# Tuning a nanobody against an acylphosphatase

The target is an acylphosphatase from Fundicoccus ignavus, a member of a family of small enzymes that hydrolyze acyl phosphates. The site spans one face of a helix and the strands beside it. Our binder is a nanobody of 118 residues, with three binding loops: CDR1, CDR2 and CDR3.

Target sequence: METYQIIVKGRVQGVGYRAHIYQNASQKDLHGNVRNLSDGSVQIILQGTEEDLKKMLQIVHKKAHPFMNAQHVDTKTIPSVKEYNDFSIIY

Starting nanobody: QVQLVEYGGGSVQAGGYLRLSCVASGSISRIFEIGWYRQAPGKERELVASINVVDIPKYADSVKGRFTISRDNAKNTVYLQMNSLKPEDTAVYYCAARLFRDLNRDYWGQGTQVTVSS

Co-folded model of the target and the binder:
């Protein structure tokens, strides 16, 4: 059980990307959150297993609409300082 | 742990091609991402191409359209097909991997020299 930070750059703000992440993550019982960052990127926090990370990466790269484009995806392990029990959008 | 060994380096004329391979052994089922970095003399090491656990490739802008990364899971091998080679591609090429248990740690091969002559 690990905590991951996924930073997504590209055409990902103002195009429904957080809603796309939220809806798919909730359907797959993934835990964490998603938020827009001030530099135009999207941050995803995911707490789970290796299998959960694979599921999240499939969601991240899935093109839900022609205007969404995840051009750069950076994934890191971060300290597990909090327990996540659902998936939420942070506005 | 994982061990990485590069093959296929050598010398070629500009406009030529080479195919590098990286054979992985050890804890290979734990590989999150594997790929190629290069370092030319006097330059910082840079990403060339990588492929992640869900088969999404990533390429440096300088090699897009010329280089192709692929993998063969049955052979635990990752390939870099390098076409339309330029003298600027001259470097030591390193295979590198990250494992699921610690995405902040890189595992490196020994490197293989690629030299592209005018």
């Amino acid at each position: 059980m690990e905590t991951y930070q996924i930073i997504v750059k590209g055409r990902v703000q103002g195009v429904g990307y957080r809603a796309h992440i939220y809806q798919n993550a909730s359907q797959k019982d993934l835990h964490g959150n998603v938020r827009n960052l001030s530099d135009g990127s999207v941050q995803i926090i995911l707490q789970g297993t290796e299998e959960d990370l694979k599921k999240m990466l499939q969601i991240v790269h899935k093109k839900a609409h022609p205007f969404m484009n995840a051009q750069h995806v950076d994934t890191k392990t971060i300290p597990s300082v909090k327990e996540y029990n659902d998936f939420s959008i942070i506005y | 742990q994982v061990q990485l060994v590069e093959y296929g380096g050598g010398s070629v004329q500009a406009g030529g091609y080479l195919r590098l391979s990286c054979v992985a052994s050890g804890s290979i089922s734990r590989i999150f991402e594997i790929g190629w970095y290069r370092q030319a003399p006097g330059k910082e090491r840079e990403l060339v191409a990588s492929i992640n656990v869900v088969d999404i490739p990533k390429y440096a802008d300088s090699v897009k359209g010329r280089f192709t990364i692929s993998r063969d899971n049955a052979k635990n091998t990752v390939y870099l097909q390098m076409n339309s080679l330029k003298p600027e591609d001259t470097a030591v090429y390193y295979c590198a991997a990250r494992l699921f248990r610690d995405l902040n740690r890189d595992y490196w091969g020994q490197g293989t020299q690629v030299t592209v002559s005018s």

Every structure and every effect on binding described here is a computational prediction, not a measurement. Numbering runs sequentially along each chain, without an antibody numbering scheme. Mutations are always in the nanobody, and each design is built on and compared with the best one so far, called the parent sequence.

## 1. p.Asn52Thr + p.Asn104Asp

Problem: Asn52 in CDR2 grazes the target's His61, and Asn104 in CDR3 hydrogen-bonds to the backbone of the target's Thr77. What happens when they become threonine and aspartate?

Solution: The design is predicted to bind much worse. Thr52 makes no lasting contact, and Asp104 only brushes the target's Lys76 and Thr77. Aspartate lacks asparagine's hydrogen-bond donor, which may matter, though either mutation could be responsible.

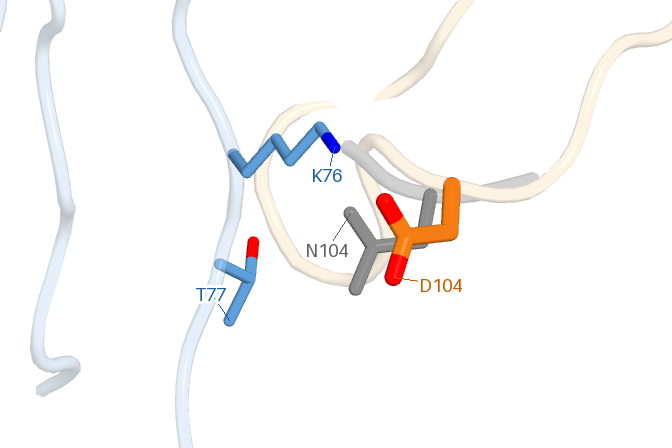
Close-up of p.Asn104Asp near the target's Lys76 and Thr77, with the old side chain in gray, the new one in orange and target residues in blue. Each close-up shows one of several predicted models, with close polar atoms joined by dashes; the description keeps to bonds found in a majority of the models.

## 2. p.Val53Glu + p.Lys58Leu

Problem: In CDR2, Val53 rests against the target's Lys54, and Lys58 lightly touches the target's Val73. How does adding one charge and removing another play out?

Solution: The pair is expected to hurt badly, and no reliable complex emerges. Glutamate beside lysine looks attractive, but valine may be using the lysine's nonpolar stem. The two mutations' effects cannot be separated.

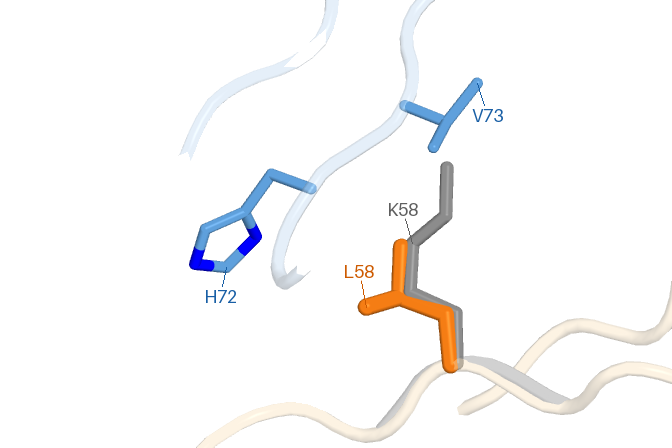
The p.Lys58Leu mutation, laid onto the parent's pose near the target's His72 and Val73.

## 3. p.Ile56Leu

Problem: Ile56 in CDR2 leans on the target's His61. What does its isomer leucine do there?

Solution: It is predicted to bind worse. Leu56 still meets that histidine, but the nanobody's Val54 loses contact with the target's Leu57. Moving the side-chain branch probably disturbs how the loop sits on the helix.

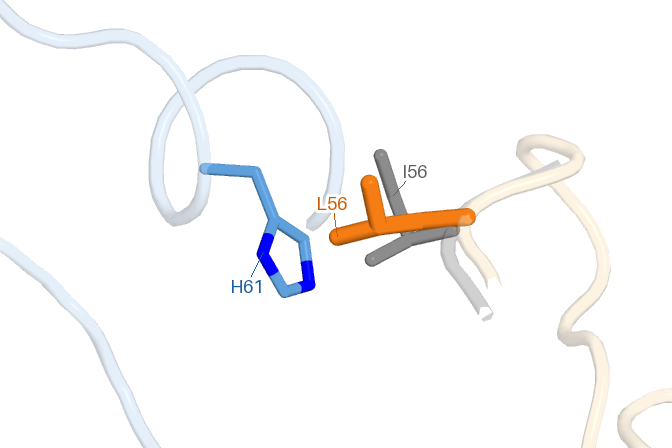
The p.Ile56Leu mutation beside the target's His61.

## 4. p.Asp102Phe

Problem: Asp102 in CDR3 makes only glancing contact with the target's Thr77. How does a large aromatic ring fare in its place?

Solution: This mutation is expected to hurt. Phe102 finds no stable partner, and its neighbor Leu103 loses a backbone hydrogen bond to the target's Thr77. The aspartate may help shape the loop.

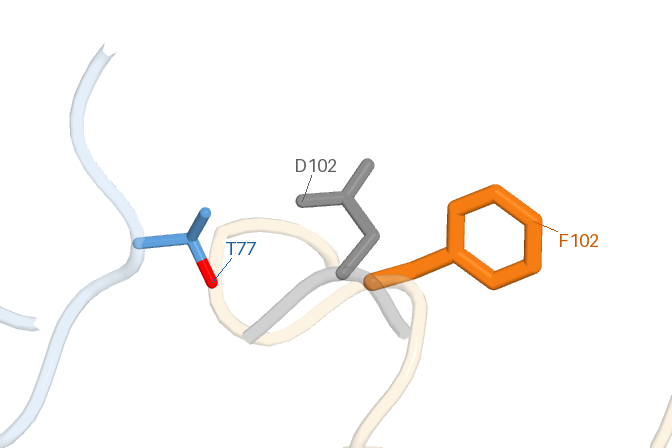
The p.Asp102Phe mutation near the target's Thr77.

## 5. p.Arg30Lys

Problem: Arg30 in CDR1 lies against the target's Glu50 and forms a salt bridge with it. What follows from exchanging one positive side chain for another?

Solution: The design is predicted to bind better and becomes the parent sequence. Lys30 keeps both interactions, and two hydrogen bonds appear elsewhere: from the nanobody's Lys58 to the backbone of the target's Val73, and between the nanobody's Phe100 backbone and the target's Tyr4. The slimmer lysine may let the whole binder settle more comfortably.

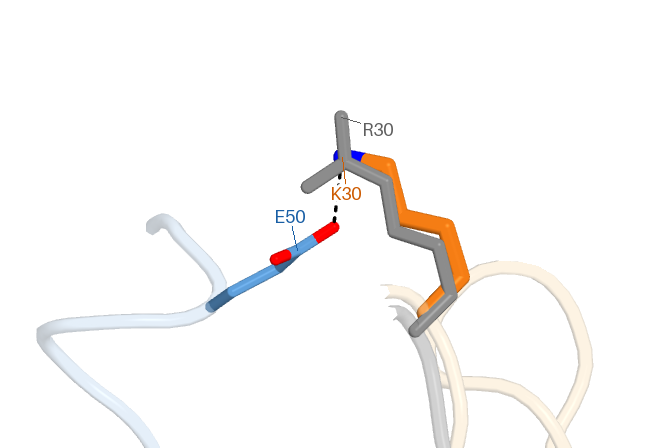
The p.Arg30Lys mutation beside the target's Glu50.

## 6. p.Phe100Trp

Problem: Phe100 in CDR3 nestles against the target's Glu50, Leu53 and Lys54, while its backbone hydrogen-bonds to the target's Tyr4. What does a larger ring do?

Solution: Predicted binding is much worse. Trp100 reaches the same helix residues, and the nanobody's Asn52 gains a hydrogen bond to the target's His61, but the Tyr4 bond disappears. The nanobody's Lys30 also stops packing against the target's Glu50, and its Leu103 against the target's Thr75 and Lys76. The extra bulk probably pushes nearby contacts apart.

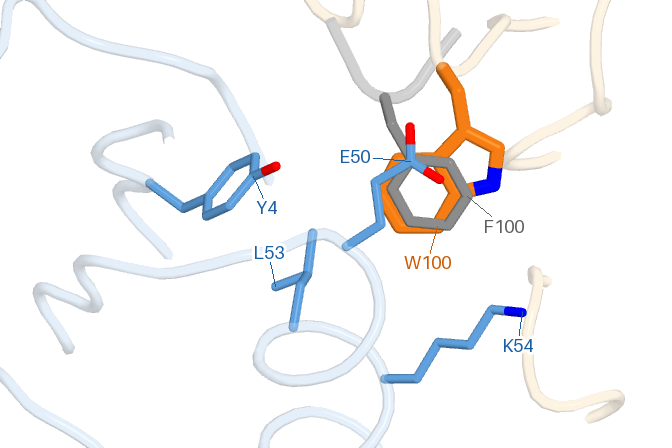
The p.Phe100Trp mutation among the target's Tyr4, Glu50, Leu53 and Lys54.

## 7. p.Phe100Lys + p.Asn104Ala

Problem: In CDR3, Phe100 contacts the target's helix and Tyr4, while Asn104 bonds to the target's Thr77 backbone. How do lysine and alanine compare?

Solution: Together they are expected to hurt severely, leaving the binding pose uncertain. Lysine could in principle pair with the target's Glu50, but it offers no ring to cover the target's Leu53, and alanine's side chain cannot hydrogen-bond. Either loss might be enough.

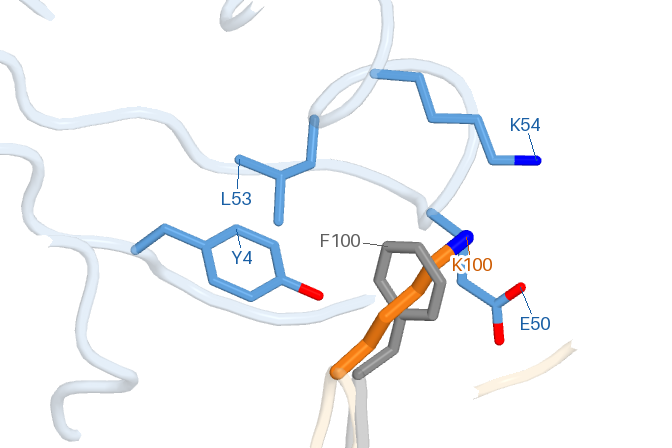
The p.Phe100Lys mutation, laid onto the parent's pose among the target's Tyr4, Glu50, Leu53 and Lys54.

## 8. p.Val54Gly

Problem: Val54 in CDR2 sits against the target's Lys54, Leu57 and Gln58. What happens without its side chain?

Solution: The design is predicted to bind far worse, with no dependable placement on the target. Glycine removes a nonpolar contact and makes the backbone more flexible, and both probably count against it.

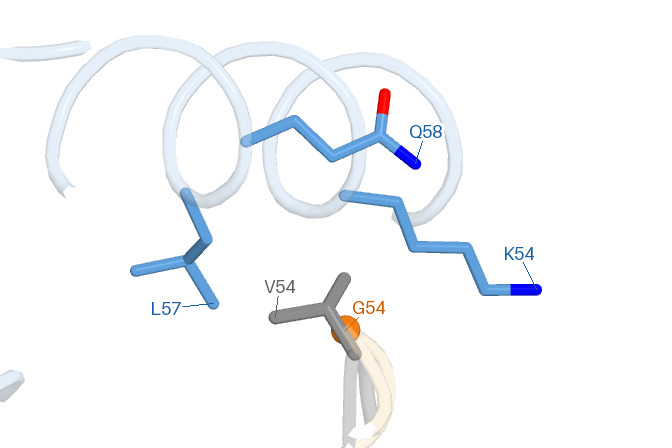
The p.Val54Gly mutation near the target's Lys54, Leu57 and Gln58.

## 9. p.Phe100Trp + p.Asn104Glu

Problem: Phe100 touches the target's helix and Tyr4, and Asn104 bonds to the target's Thr77 backbone. What does tryptophan do when paired with glutamate in CDR3?

Solution: The combination is expected to hurt greatly. Trp100 keeps the helix contacts without the Tyr4 bond, and Glu104 trades its hydrogen bond for contact with the target's Lys76. The nanobody also loses Lys30's packing and the hydrogen bonds made by Lys58 and Leu103. Tryptophan alone already fares poorly, so glutamate's share is unclear.

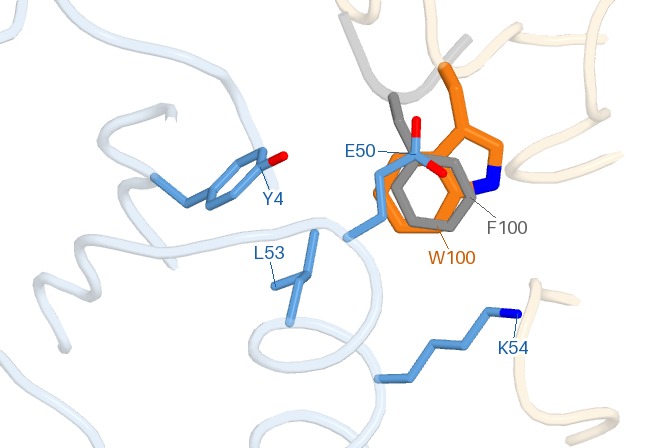
The p.Phe100Trp mutation in this double mutant, with the target's Tyr4, Glu50, Leu53 and Lys54.

## 10. p.Val54Phe + p.Arg98Lys

Problem: Val54 in CDR2 contacts the target's Lys54, Leu57 and Gln58, and Arg98 in CDR3 hydrogen-bonds to the target's Thr75 backbone. What comes of enlarging the first and trimming the second?

Solution: The design is predicted to bind much worse, and its pose is unresolved. Phenylalanine may crowd the helix, or lysine may fail to reproduce arginine's reach and bonding geometry.

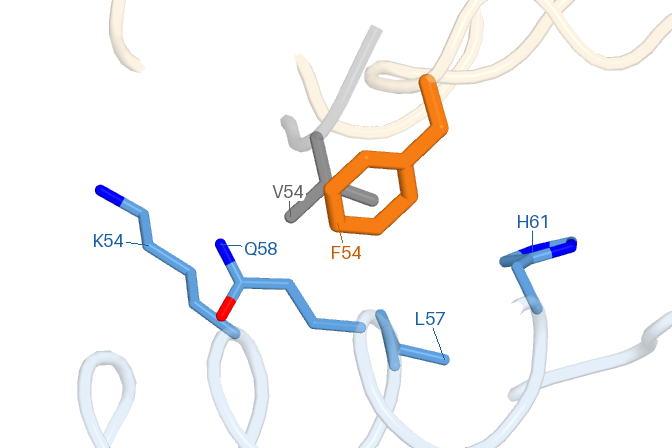
The p.Val54Phe mutation near the target's Lys54, Leu57, Gln58 and His61.

## 11. p.Arg98Pro

Problem: Arg98 reaches from the base of CDR3 to the backbone of the target's Thr75. What is the effect of proline here?

Solution: It is expected to hurt a great deal, and no convincing complex forms in the model. Proline cannot supply the hydrogen bond, and its rigid ring may also distort the loop.

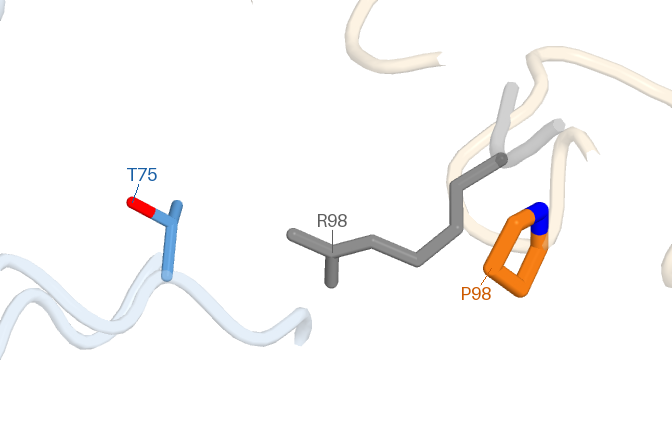
The p.Arg98Pro mutation, laid onto the parent's pose near the target's Thr75.

## 12. p.Phe32Leu + p.Val53Glu

Problem: Phe32 in CDR1 covers the target's Leu53, Leu57 and Thr75, while Val53 in CDR2 meets the target's Lys54. How do leucine and glutamate fare?

Solution: The pair is predicted to bind far worse, without a trustworthy pose. Leucine may be too small to span helix and strand. Glu53 also appears in design 2, which makes it a suspect, but it is never tested alone.

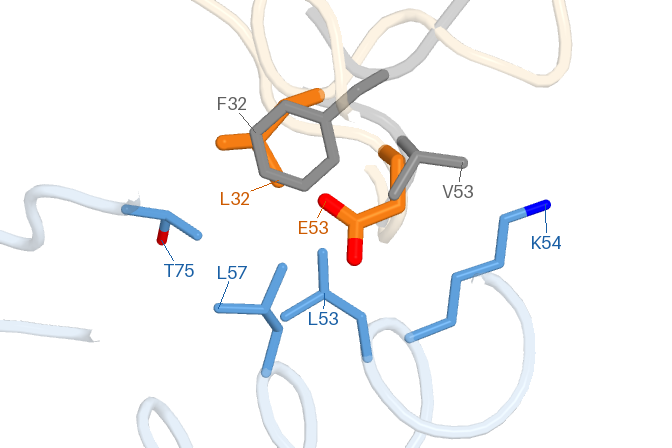
The p.Phe32Leu + p.Val53Glu mutations with the target's Leu53, Lys54, Leu57 and Thr75.

## 13. p.Arg98His + p.Arg101Gln

Problem: In CDR3, Arg98 bonds to the target's Thr75 backbone, and Arg101 skims the target's Glu2 and Thr77. What if both arginines are replaced?

Solution: The change is expected to hurt substantially. His98 has no persistent contact, while Gln101 skims the same residues as before. Histidine's short reach is the more visible explanation, though losing the charge at 101 could contribute.

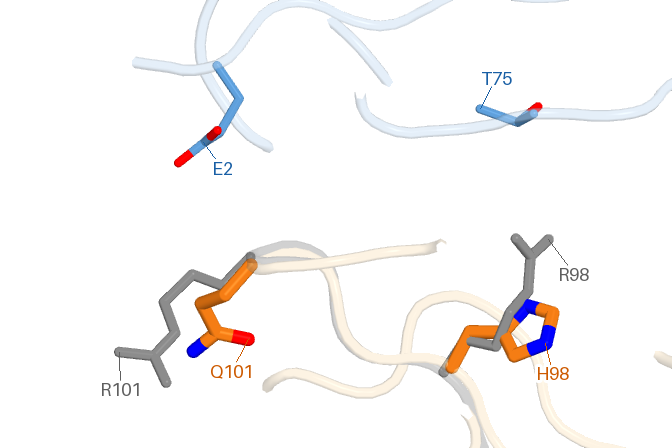
The p.Arg98His + p.Arg101Gln mutations near the target's Glu2 and Thr75.

## 14. p.Asp102Ser

Problem: Asp102 in CDR3 just brushes the target's Thr77. How does a small, neutral, polar residue compare?

Solution: Serine is predicted to bind much worse, and the nanobody cannot be placed with confidence. So light a contact does not explain this. Since phenylalanine also does poorly, the aspartate may be organizing CDR3.

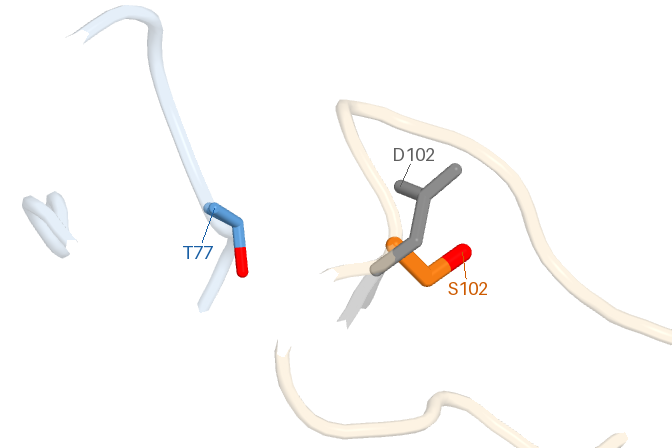
The p.Asp102Ser mutation near the target's Thr77.

## 15. p.Arg98His + p.Asn104Trp

Problem: Arg98 and Asn104 in CDR3 hydrogen-bond to the target's backbone at Thr75 and Thr77, respectively. What happens with rings at both positions?

Solution: This design is expected to bind far worse and yields no credible pose. Both side chains that grip the strand's backbone are gone, and the rings probably cannot mimic them. Neither mutation can be singled out.

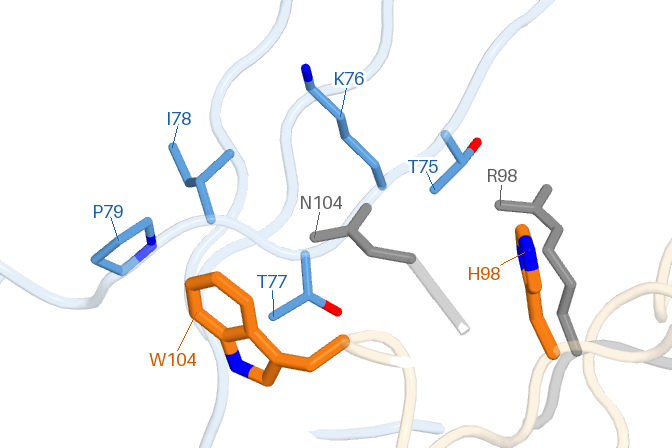
The p.Arg98His + p.Asn104Trp mutations by the target's Thr75, Lys76, Thr77, Ile78 and Pro79.

## 16. p.Asn52Met

Problem: Asn52 in CDR2 has only faint contact with the target's Leu57 and His61. What does a longer, nonpolar side chain bring?

Solution: It is expected to hurt heavily. Met52 does settle against that histidine, but the nanobody's Val54 loses the target's Leu57 and Gln58. Asparagine may support a loop shape that neither methionine nor the earlier threonine preserves.

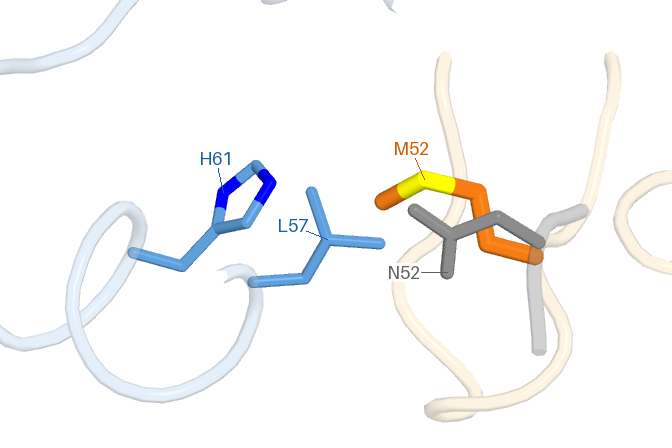
The p.Asn52Met mutation near the target's Leu57 and His61.

## 17. p.Phe32Ser

Problem: Phe32 in CDR1 lies across the target's Leu53, Leu57 and Thr75. How does serine perform there?

Solution: The design is predicted to bind far worse, with no well-defined pose. A small polar side chain probably leaves the two target leucines uncovered, which fits the idea that this position needs nonpolar bulk.

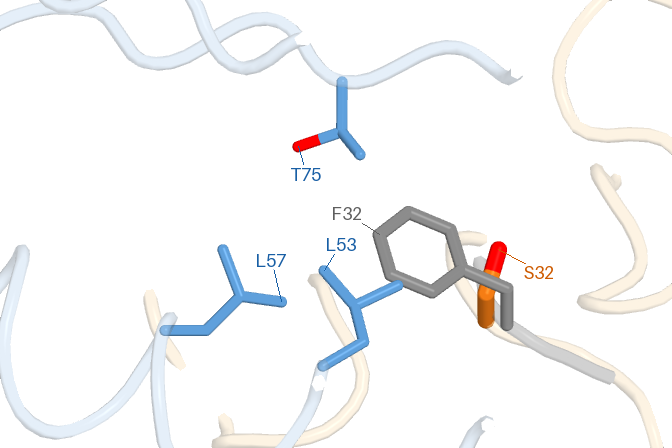
The p.Phe32Ser mutation near the target's Leu53, Leu57 and Thr75.

## 18. p.Val54Ile

Problem: Val54 in CDR2 presses against the target's Lys54, Leu57 and Gln58. What difference does one more carbon make?

Solution: The mutation is expected to help, and this design becomes the parent sequence. Ile54 touches the same three residues. It keeps valine's branching next to the backbone and probably fills the space more fully, where glycine leaves a gap and phenylalanine may be too large.

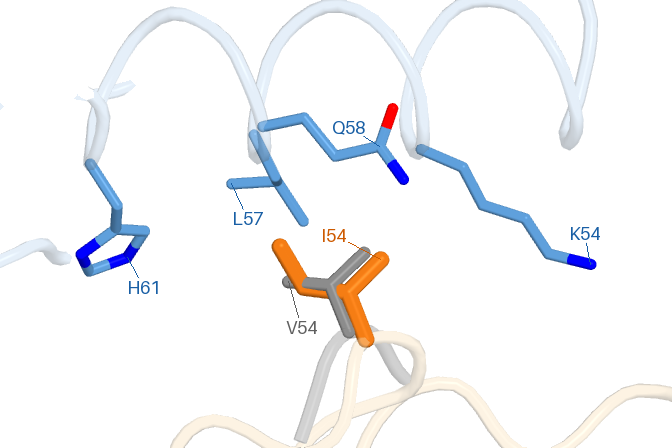
The p.Val54Ile mutation beside the target's Lys54, Leu57, Gln58 and His61.

## 19. p.Arg101Lys + p.Asp106His

Problem: In CDR3, Arg101 grazes the target's Glu2 and Thr77, and Asp106 has no consistent contact with the target. What do lysine and histidine do at these peripheral positions?

Solution: The design is predicted to bind better, so both mutations are kept. Lys101 grazes the same residues, and His106 still has no regular partner. These contacts do not explain the gain, and neither mutation can claim it alone.

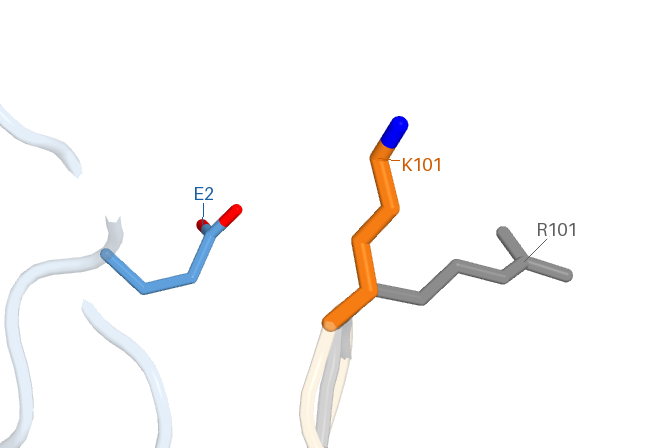
The p.Arg101Lys mutation near the target's Glu2.

## What this target wants

The best design overall is design 19, which carries p.Arg30Lys + p.Val54Ile + p.Arg101Lys + p.Asp106His. It is predicted to bind far better than the starting nanobody, and its interface is modelled with confidence.

Final nanobody: QVQLVEYGGGSVQAGGYLRLSCVASGSISKIFEIGWYRQAPGKERELVASINVIDIPKYADSVKGRFTISRDNAKNTVYLQMNSLKPEDTAVYYCAARLFKDLNRHYWGQGTQVTVSS

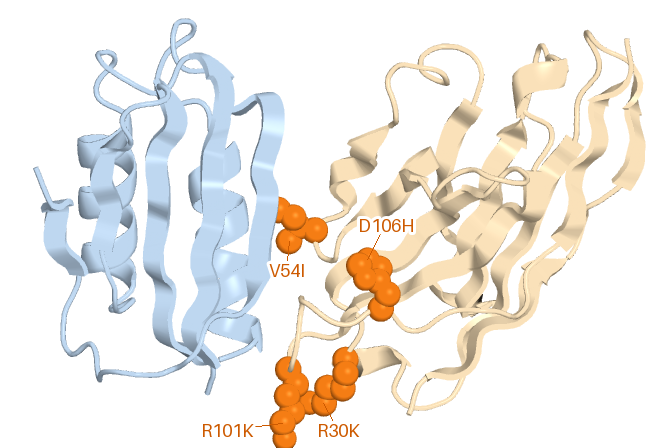
The final complex, with the target in pale blue, the nanobody in pale orange and side chains that differ from the start as orange spheres.

On the helix, the predictions favor closely fitted nonpolar side chains. The nanobody's Phe32 covers the target's Leu53, Leu57 and Thr75, while its Phe100 meets the target's Glu50 and Leu53 and makes a backbone hydrogen bond to Tyr4. In CDR2, Val53, Ile54 and Ile56 line the target's helix from Lys54 to His61. At nanobody position 30, a positive charge pairs with the target's Glu50, with lysine preferred to arginine.

Along the strand, they favor keeping hydrogen-bonding groups. The nanobody's Lys58, Arg98 and Asn104 bond to the target's backbone at Val73, Thr75 and Thr77, respectively, although Lys58 and Asn104 are only ever changed alongside other mutations. The nanobody's Leu103 rests on the target's Tyr4 and Thr75 through Thr77, and adds a backbone hydrogen bond to Thr77. In the final design, the nanobody's Asp102 also bonds to that threonine.

The predictions argue against stripping side chains from nanobody positions 32 and 54, enlarging Phe100 or putting proline at 98. They also discourage treating Asn52 and Asp102 as free positions just because their starting contacts are light. At the interface itself, the favored changes are small ones that preserve charge or branching and refine the fit.